Engineer: How does a nanobody grip a surface where aromatic and aliphatic side chains sit among charged ones, next to a loop with exposed backbone? That is the problem posed by this site on a bacterial CRM domain-containing protein.

The target sequence is MTQLKGFQRKYLRELAHSLKPVVSIGQKGITDAVIRTIDEALDTHELIKLKLLAFKEKDQKKEIIERIEVENKCEVAGTIGHTAILFRQHQDPEKRKITLP

The starting nanobody is EVQLVESGGGLVQPGGSLRLSCAASGYTSSLLTMGWYRQAPGKGREFVAAIFQNGRIFYADSVKGRFTISRDNSKNTVYLQMNSLRAEDTAVYYCAAYFGDLDYQRYWGQGTQVTVSS

Computed backbone of the complex, before any changes:
Amino acid sequence: MTQLKGFQRKYLRELAHSLKPVVSIGQKGITDAVIRTIDEALDTHELIKLKLLAFKEKDQKKEIIERIEVENKCEVAGTIGHTAILFRQHQDPEKRKITLP
Amino acid sequence: EVQLVESGGGLVQPGGSLRLSCAASGYTSSLLTMGWYRQAPGKGREFVAAIFQNGRIFYADSVKGRFTISRDNSKNTVYLQMNSLRAEDTAVYYCAAYFGDLDYQRYWGQGTQVTVSS
């Protein structure tokens, strides 16, 4: 999946509404450990929620999210307050947990 | 454990109508959404429609205006009213549900055949 459509992002946001964050990103930002944790979570769940704890500015959150999209090769379905919703479809169709609309 | 039971499939002529239903039971976590997917021979499962617990409804473009998803007041049963059926709607229709937990689980029904043929 190379790019989510707006309808798909809306669906994923609704599905993720009750999820708990799998990782929190603090003052140190994106570390190798954070990248690995996100990668493993995306491989397992495909749809995950992150918490951006120390980033009060909108531009800082945007930069962090954009870097995660590049580093983890994933897509952002949306942001709500201090959380971001990430999606990466598993390459093996047999392992996919989410069927996109 | 969790069971999804579909009914209402059958053979219908083009332009006809069918109403599918799906009843959910045996779950212990919060239901997030129920909906319908379909699979024609030689194709993967494709999304048809879903209704979330907050009432939000999603339709695939191919069925908008022809199909209506609804839920009864108990919220354990979902319906798909299919109008203006076409040959390309021929498929096995599967009820699906997502439940909210740490590792949200998707459940499928056994499927019900819908055949649109003259």

Analyst: Every structure and outcome here is computed, with no binding measurements behind it. Numbering is sequential along each chain, with no antibody scheme. The target offers helical residues F7, K10, Y11, E14, L15 and H45, strand residue L47, and loop residues S18, L19 and R96 to P101. Each variant is compared with the incumbent, the best design so far.

Engineer: In the binder's CDR1, L32 only grazes target L15 and S18. What does L32I do?

Analyst: It is predicted to be advantageous, and the variant becomes the incumbent. I32 packs against target L15, and binder Y98 gains contact with target I98. Branching nearer the backbone probably places the hydrophobic bulk better.

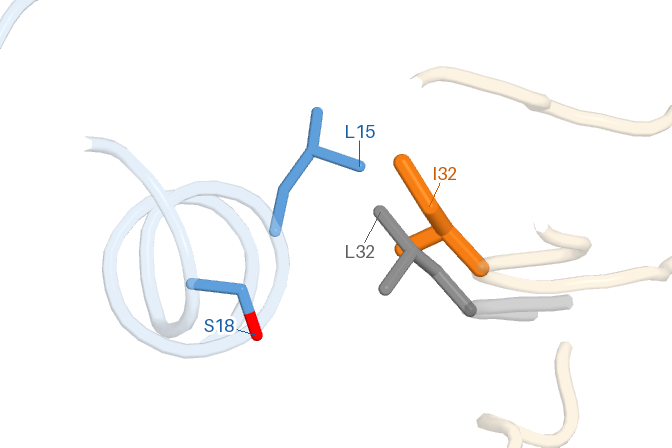
L32I beside target L15 and S18, with the old side chain gray, the new one orange and target residues blue. The close-ups each come from a single predicted structure, whose polar contacts are dashed; the text counts only contacts that most of the models share.

Engineer: Y98 in CDR3 lies against target L15 and I98 and hydrogen-bonds to the backbone of T99. How does Y98R fare?

Analyst: The edit is predicted to be damaging. The binder adopts a different pose, with R98 forming salt bridges to target E66 and E69. A charged side chain seems a poor substitute for a ring between hydrophobic residues, and the new ion pairs do not compensate.

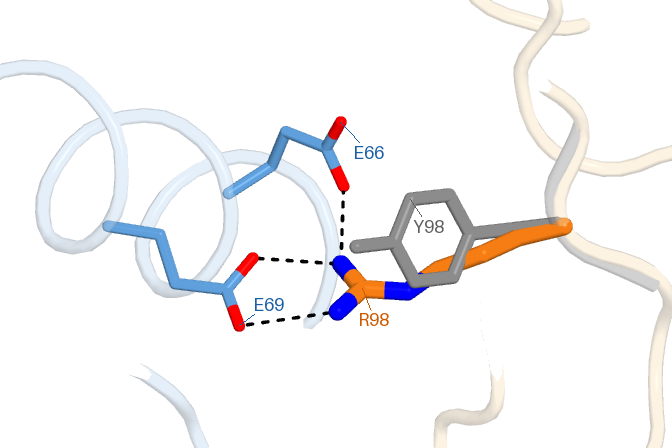
Y98R with target E66 and E69, the old binder laid onto the variant's pose.

Engineer: F52 in CDR2 rests on target Y11, E14 and L15. What about F52I?

Analyst: That is predicted to be severely damaging, leaving no reliable placement for the binder. Isoleucine is still hydrophobic, so the broad, flat ring may be what lets this position span those helical residues.

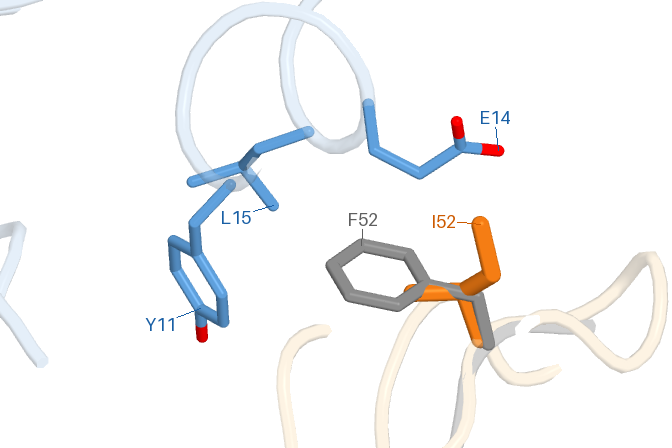
F52I laid onto the earlier pose, with target Y11, E14 and L15.

Engineer: F52Y/Y104K changes that same ring along with Y104 in CDR3, which contacts target L19, L47 and I98. What happens?

Analyst: Together they are predicted to be very damaging, and the complex cannot be modelled with confidence. The hydroxyl could crowd the helix, or the lysine could put charge into a hydrophobic patch, but the two effects cannot be separated.

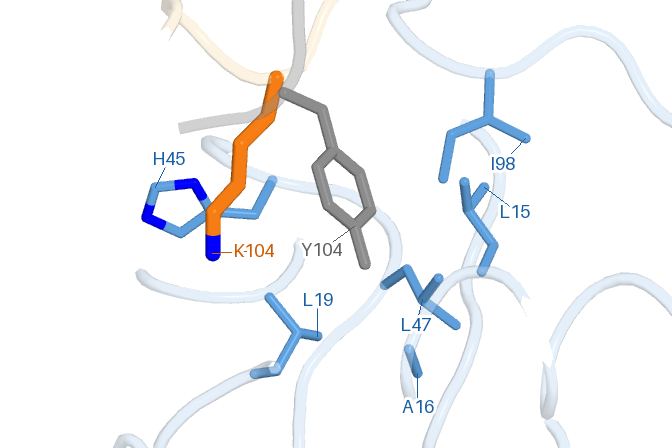
Y104K from the F52Y/Y104K variant laid onto the earlier pose, with target L15, A16, L19, H45, L47 and I98.

Engineer: Binder F58, also in CDR2, touches target F7, K10, Y11 and E14. And F58Y?

Analyst: The prediction is heavily damaging, with no dependable binding arrangement. Only a hydroxyl is added, which suggests that the ring's tip has no spare room or no partner for a polar group.

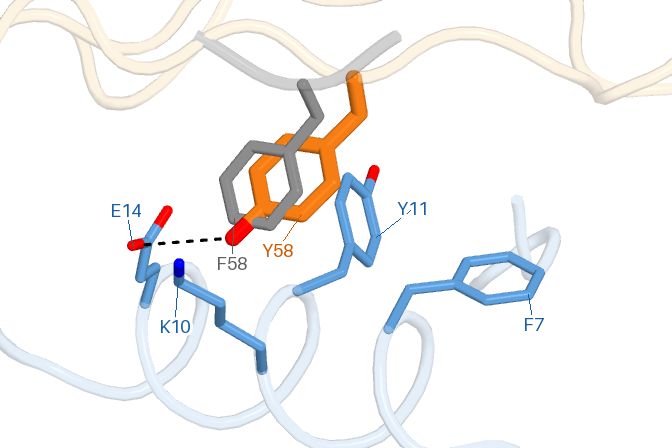
F58Y with target F7, K10, Y11 and E14.

Engineer: Y59 in CDR2 brushes target F7. D103 in CDR3 packs against and hydrogen-bonds to target H45, and forms a salt bridge with K97. How does Y59N/D103L compare?

Analyst: The pair is predicted to be tolerated, without displacing the incumbent. N59 still brushes target F7, while L103 keeps only the packing against H45. Binder D101 gains a backbone-to-backbone hydrogen bond with target K20, and binder L102 meets target V22. These may offset the lost polar contacts.

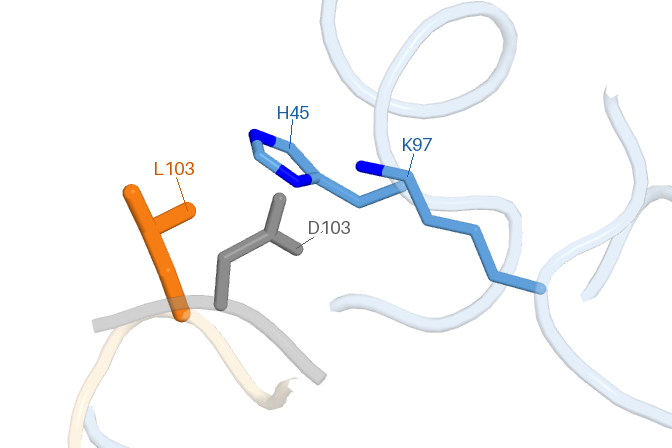
D103L from the Y59N/D103L variant, with target H45 and K97.

Engineer: Binder I32 sits against target L15. What comes of I32T?

Analyst: It is predicted to be strongly damaging, and no trustworthy pose emerges. Threonine keeps the branching but is smaller and polar, so this spot probably needs a larger nonpolar surface, as isoleucine and leucine provide.

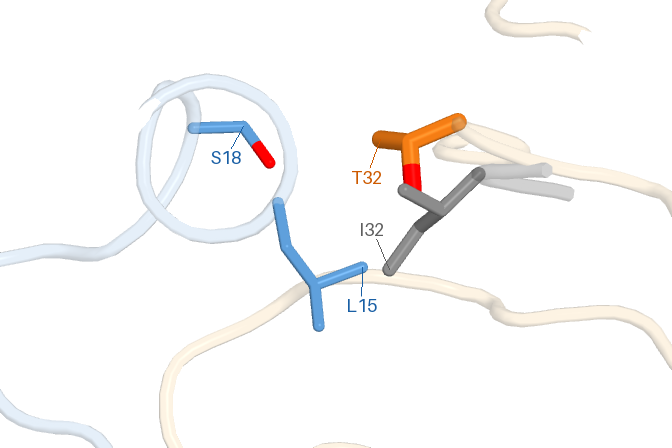
I32T with target L15 and S18.

Engineer: Take Y104I, where the binder's tyrosine contacts target L19, L47 and I98.

Analyst: This edit is predicted to be advantageous and joins L32I in the incumbent. I104 keeps target L19 and L47 and trades I98 for L15. A compact aliphatic side chain plausibly nests among these leucines better than a long, polar-tipped ring.

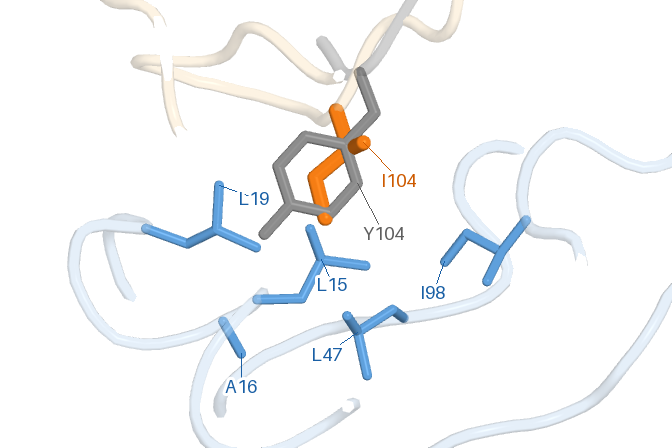
Y104I with target L15, A16, L19, L47 and I98.

Engineer: Binder F52 covers target Y11, E14 and L15, and binder I104 reaches L15, L19 and L47. What does F52V/I104V give?

Analyst: A variant that is predicted to be damaging. V52 retains only target E14 and V104 only L19, so both look too short, though neither can take the blame alone. The contacts do not explain why a pose survives here when it did not with F52I.

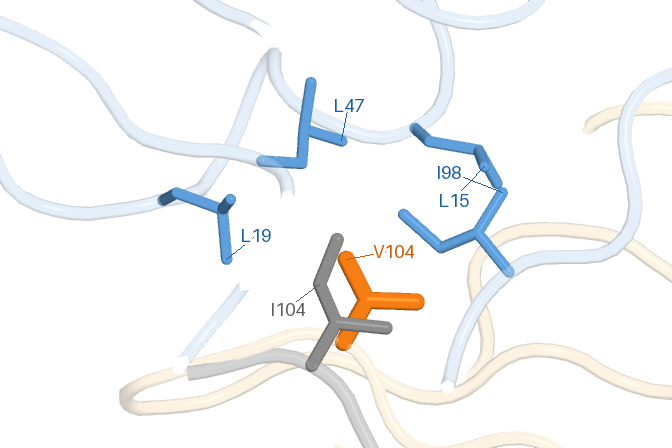
I104V from the F52V/I104V variant, with target L15, L19, L47 and I98.

Engineer: I32L/D101F alters the binder's contact with target L15 and a CDR3 aspartate that skims target S18, L19 and K20. What is the result?

Analyst: The combination is predicted to be neutral, so the incumbent stays. L32 packs against target L15 this time, and binder F101 finds no lasting contact. Isoleucine's earlier edge may depend on its surroundings, or the second edit may mask it.

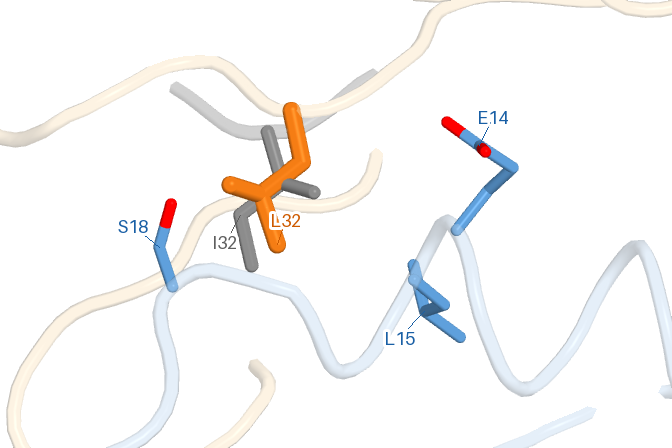
I32L from the I32L/D101F variant, with target E14, L15 and S18.

Engineer: Q105 in CDR3 makes glancing contact with target K97. How about Q105N?

Analyst: It is predicted to be tolerated, with no gain to carry forward. The shorter amide has no consistent contact with the target, and there was probably little to lose.

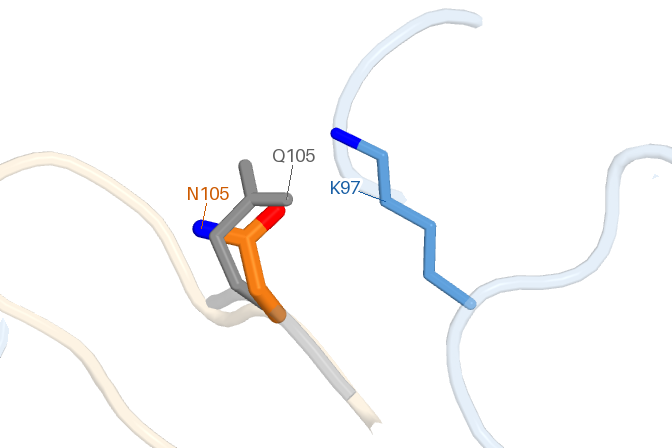
Q105N with target K97.

Engineer: N54 in CDR2 hydrogen-bonds to target E14. What does N54S do?

Analyst: The predicted effect is neutral, and N54 stays. Serine makes the same hydrogen bond, so either small donor appears to satisfy the carboxylate.

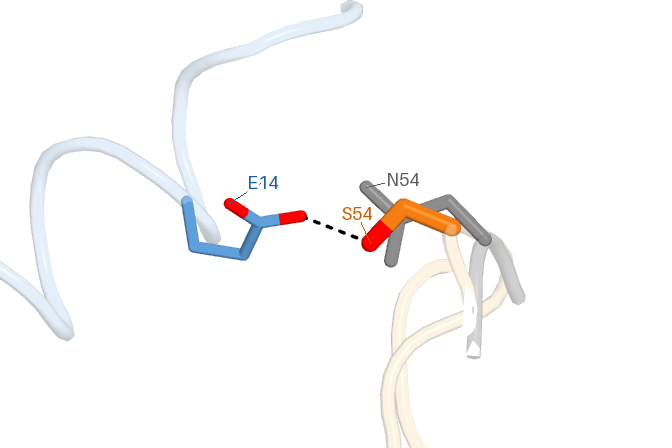
N54S with target E14.

Engineer: R56 in CDR2 packs against target E14 and forms a salt bridge with it, close to the like charge of target K10. And R56K?

Analyst: Lysine is predicted to be tolerated, though not adopted. It reproduces the packing, the salt bridge and the proximity to K10, which suggests that the two cations serve about equally here.

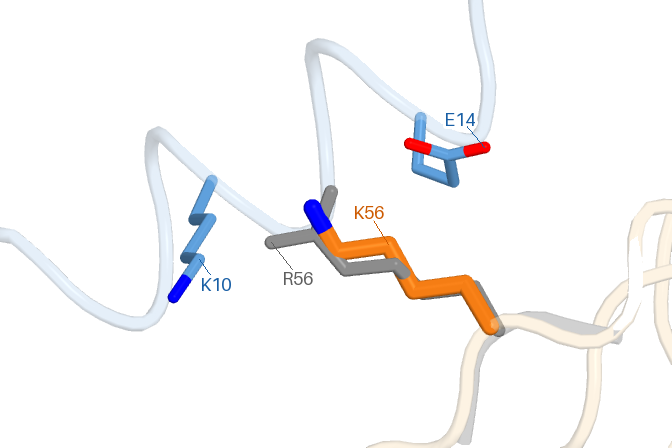
R56K with target K10 and E14.

Engineer: G100 in CDR3 has no regular target contact. In the current incumbent, D103 packs against and hydrogen-bonds to target H45. What about G100L/D103E?

Analyst: These edits are predicted to be advantageous together, and both enter the incumbent. Binder L100 packs against target S18. E103 keeps the H45 contacts and restores the salt bridge to target K97, which D103 made in earlier designs. Added surface and longer reach could each help, but neither edit is isolated.

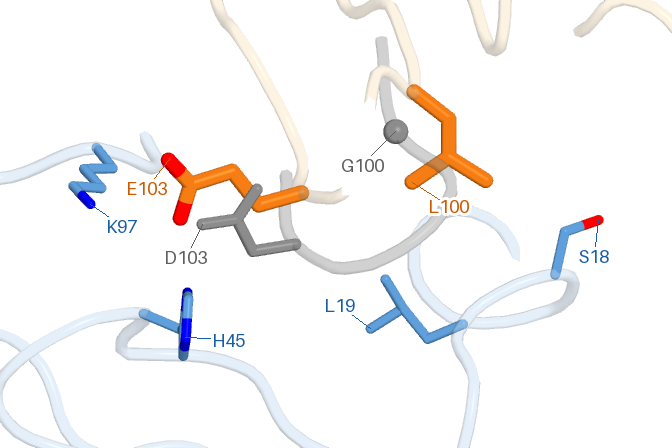
G100L/D103E with target S18, L19, H45 and K97.

Engineer: S30 in CDR1 does not consistently meet the target, while binder Y98 contacts target L15, I98 and the T99 backbone. How does S30G/Y98H do?

Analyst: It is predicted to be damaging. G30 remains out of contact. H98 packs against target L15 and T99 and hydrogen-bonds to the K97 and T99 backbone, but loses I98. Binder I104 picks up target I98 and binder R106 packs against R96, while binder F47 loses target Y11. The smaller, more polar ring may fit less well despite its extra hydrogen bond, or the glycine may loosen CDR1.

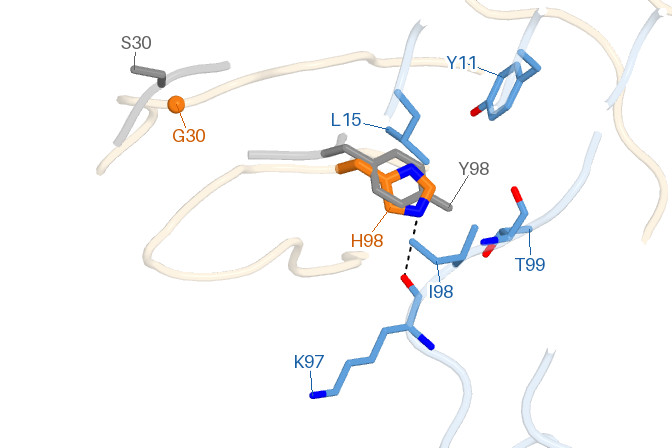
S30G/Y98H with target Y11, L15, K97, I98 and T99.

Engineer: Binder N54 still hydrogen-bonds to target E14. What does N54S do in this incumbent?

Analyst: Again it is predicted to be tolerated, and the incumbent stands. Serine preserves the bond, consistent with a position that accepts either donor.

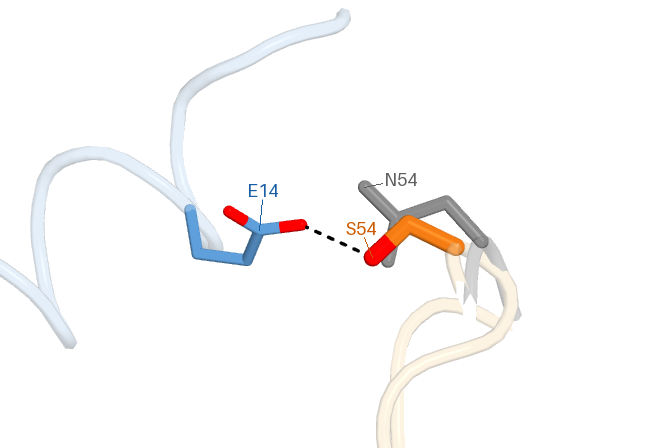
N54S in the G100L/D103E background, with target E14.

Engineer: Which design comes out best overall?

Analyst: The one carrying L32I/G100L/D103E/Y104I. It is predicted to be far better than the start, with a confidently modelled interface.

Its sequence is EVQLVESGGGLVQPGGSLRLSCAASGYTSSLITMGWYRQAPGKGREFVAAIFQNGRIFYADSVKGRFTISRDNSKNTVYLQMNSLRAEDTAVYYCAAYFLDLEIQRYWGQGTQVTVSS

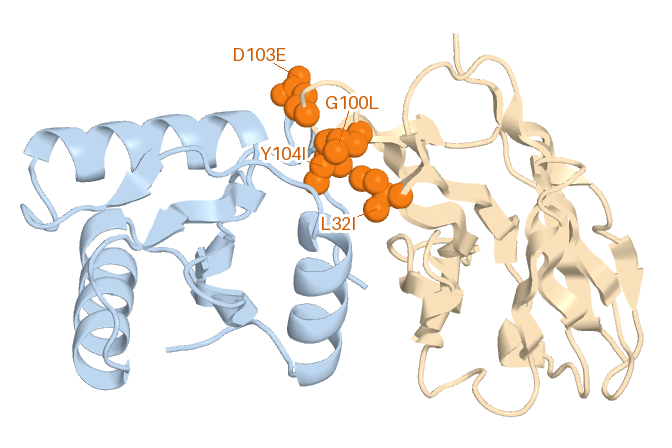
The final complex, with the target pale blue, the binder pale orange and side chains that differ from the start as orange spheres.

Engineer: So what does this target want from a binder?

Analyst: The predictions favor phenylalanine at binder positions 52 and 58, covering the target helix from F7 to L15, with framework F47 against target F7, Y11 and P101. They favor isoleucine or perhaps leucine at 32 and tyrosine at 98, both against target L15. At 104 they favor isoleucine, although its final modelled packing is limited to target L19.

Around that core, target E14 suits a small donor at binder 54 and either arginine or lysine at 56. Leucine at binder 100 and glutamate at 103 are favored as a pair, reaching target S18, H45 and K97. Binder Y37, Y98 and R106 hydrogen-bond to the backbone of the target's R96 to T99 loop, and binder W108 rests on T99, though Y37, F47, R106 and W108 are never varied.

The predictions argue against threonine at binder 32, isoleucine at 52, tyrosine at 58 and arginine at 98. More tentatively, since the evidence comes from paired edits, they discourage tyrosine or valine at 52, histidine at 98, and lysine or valine at 104.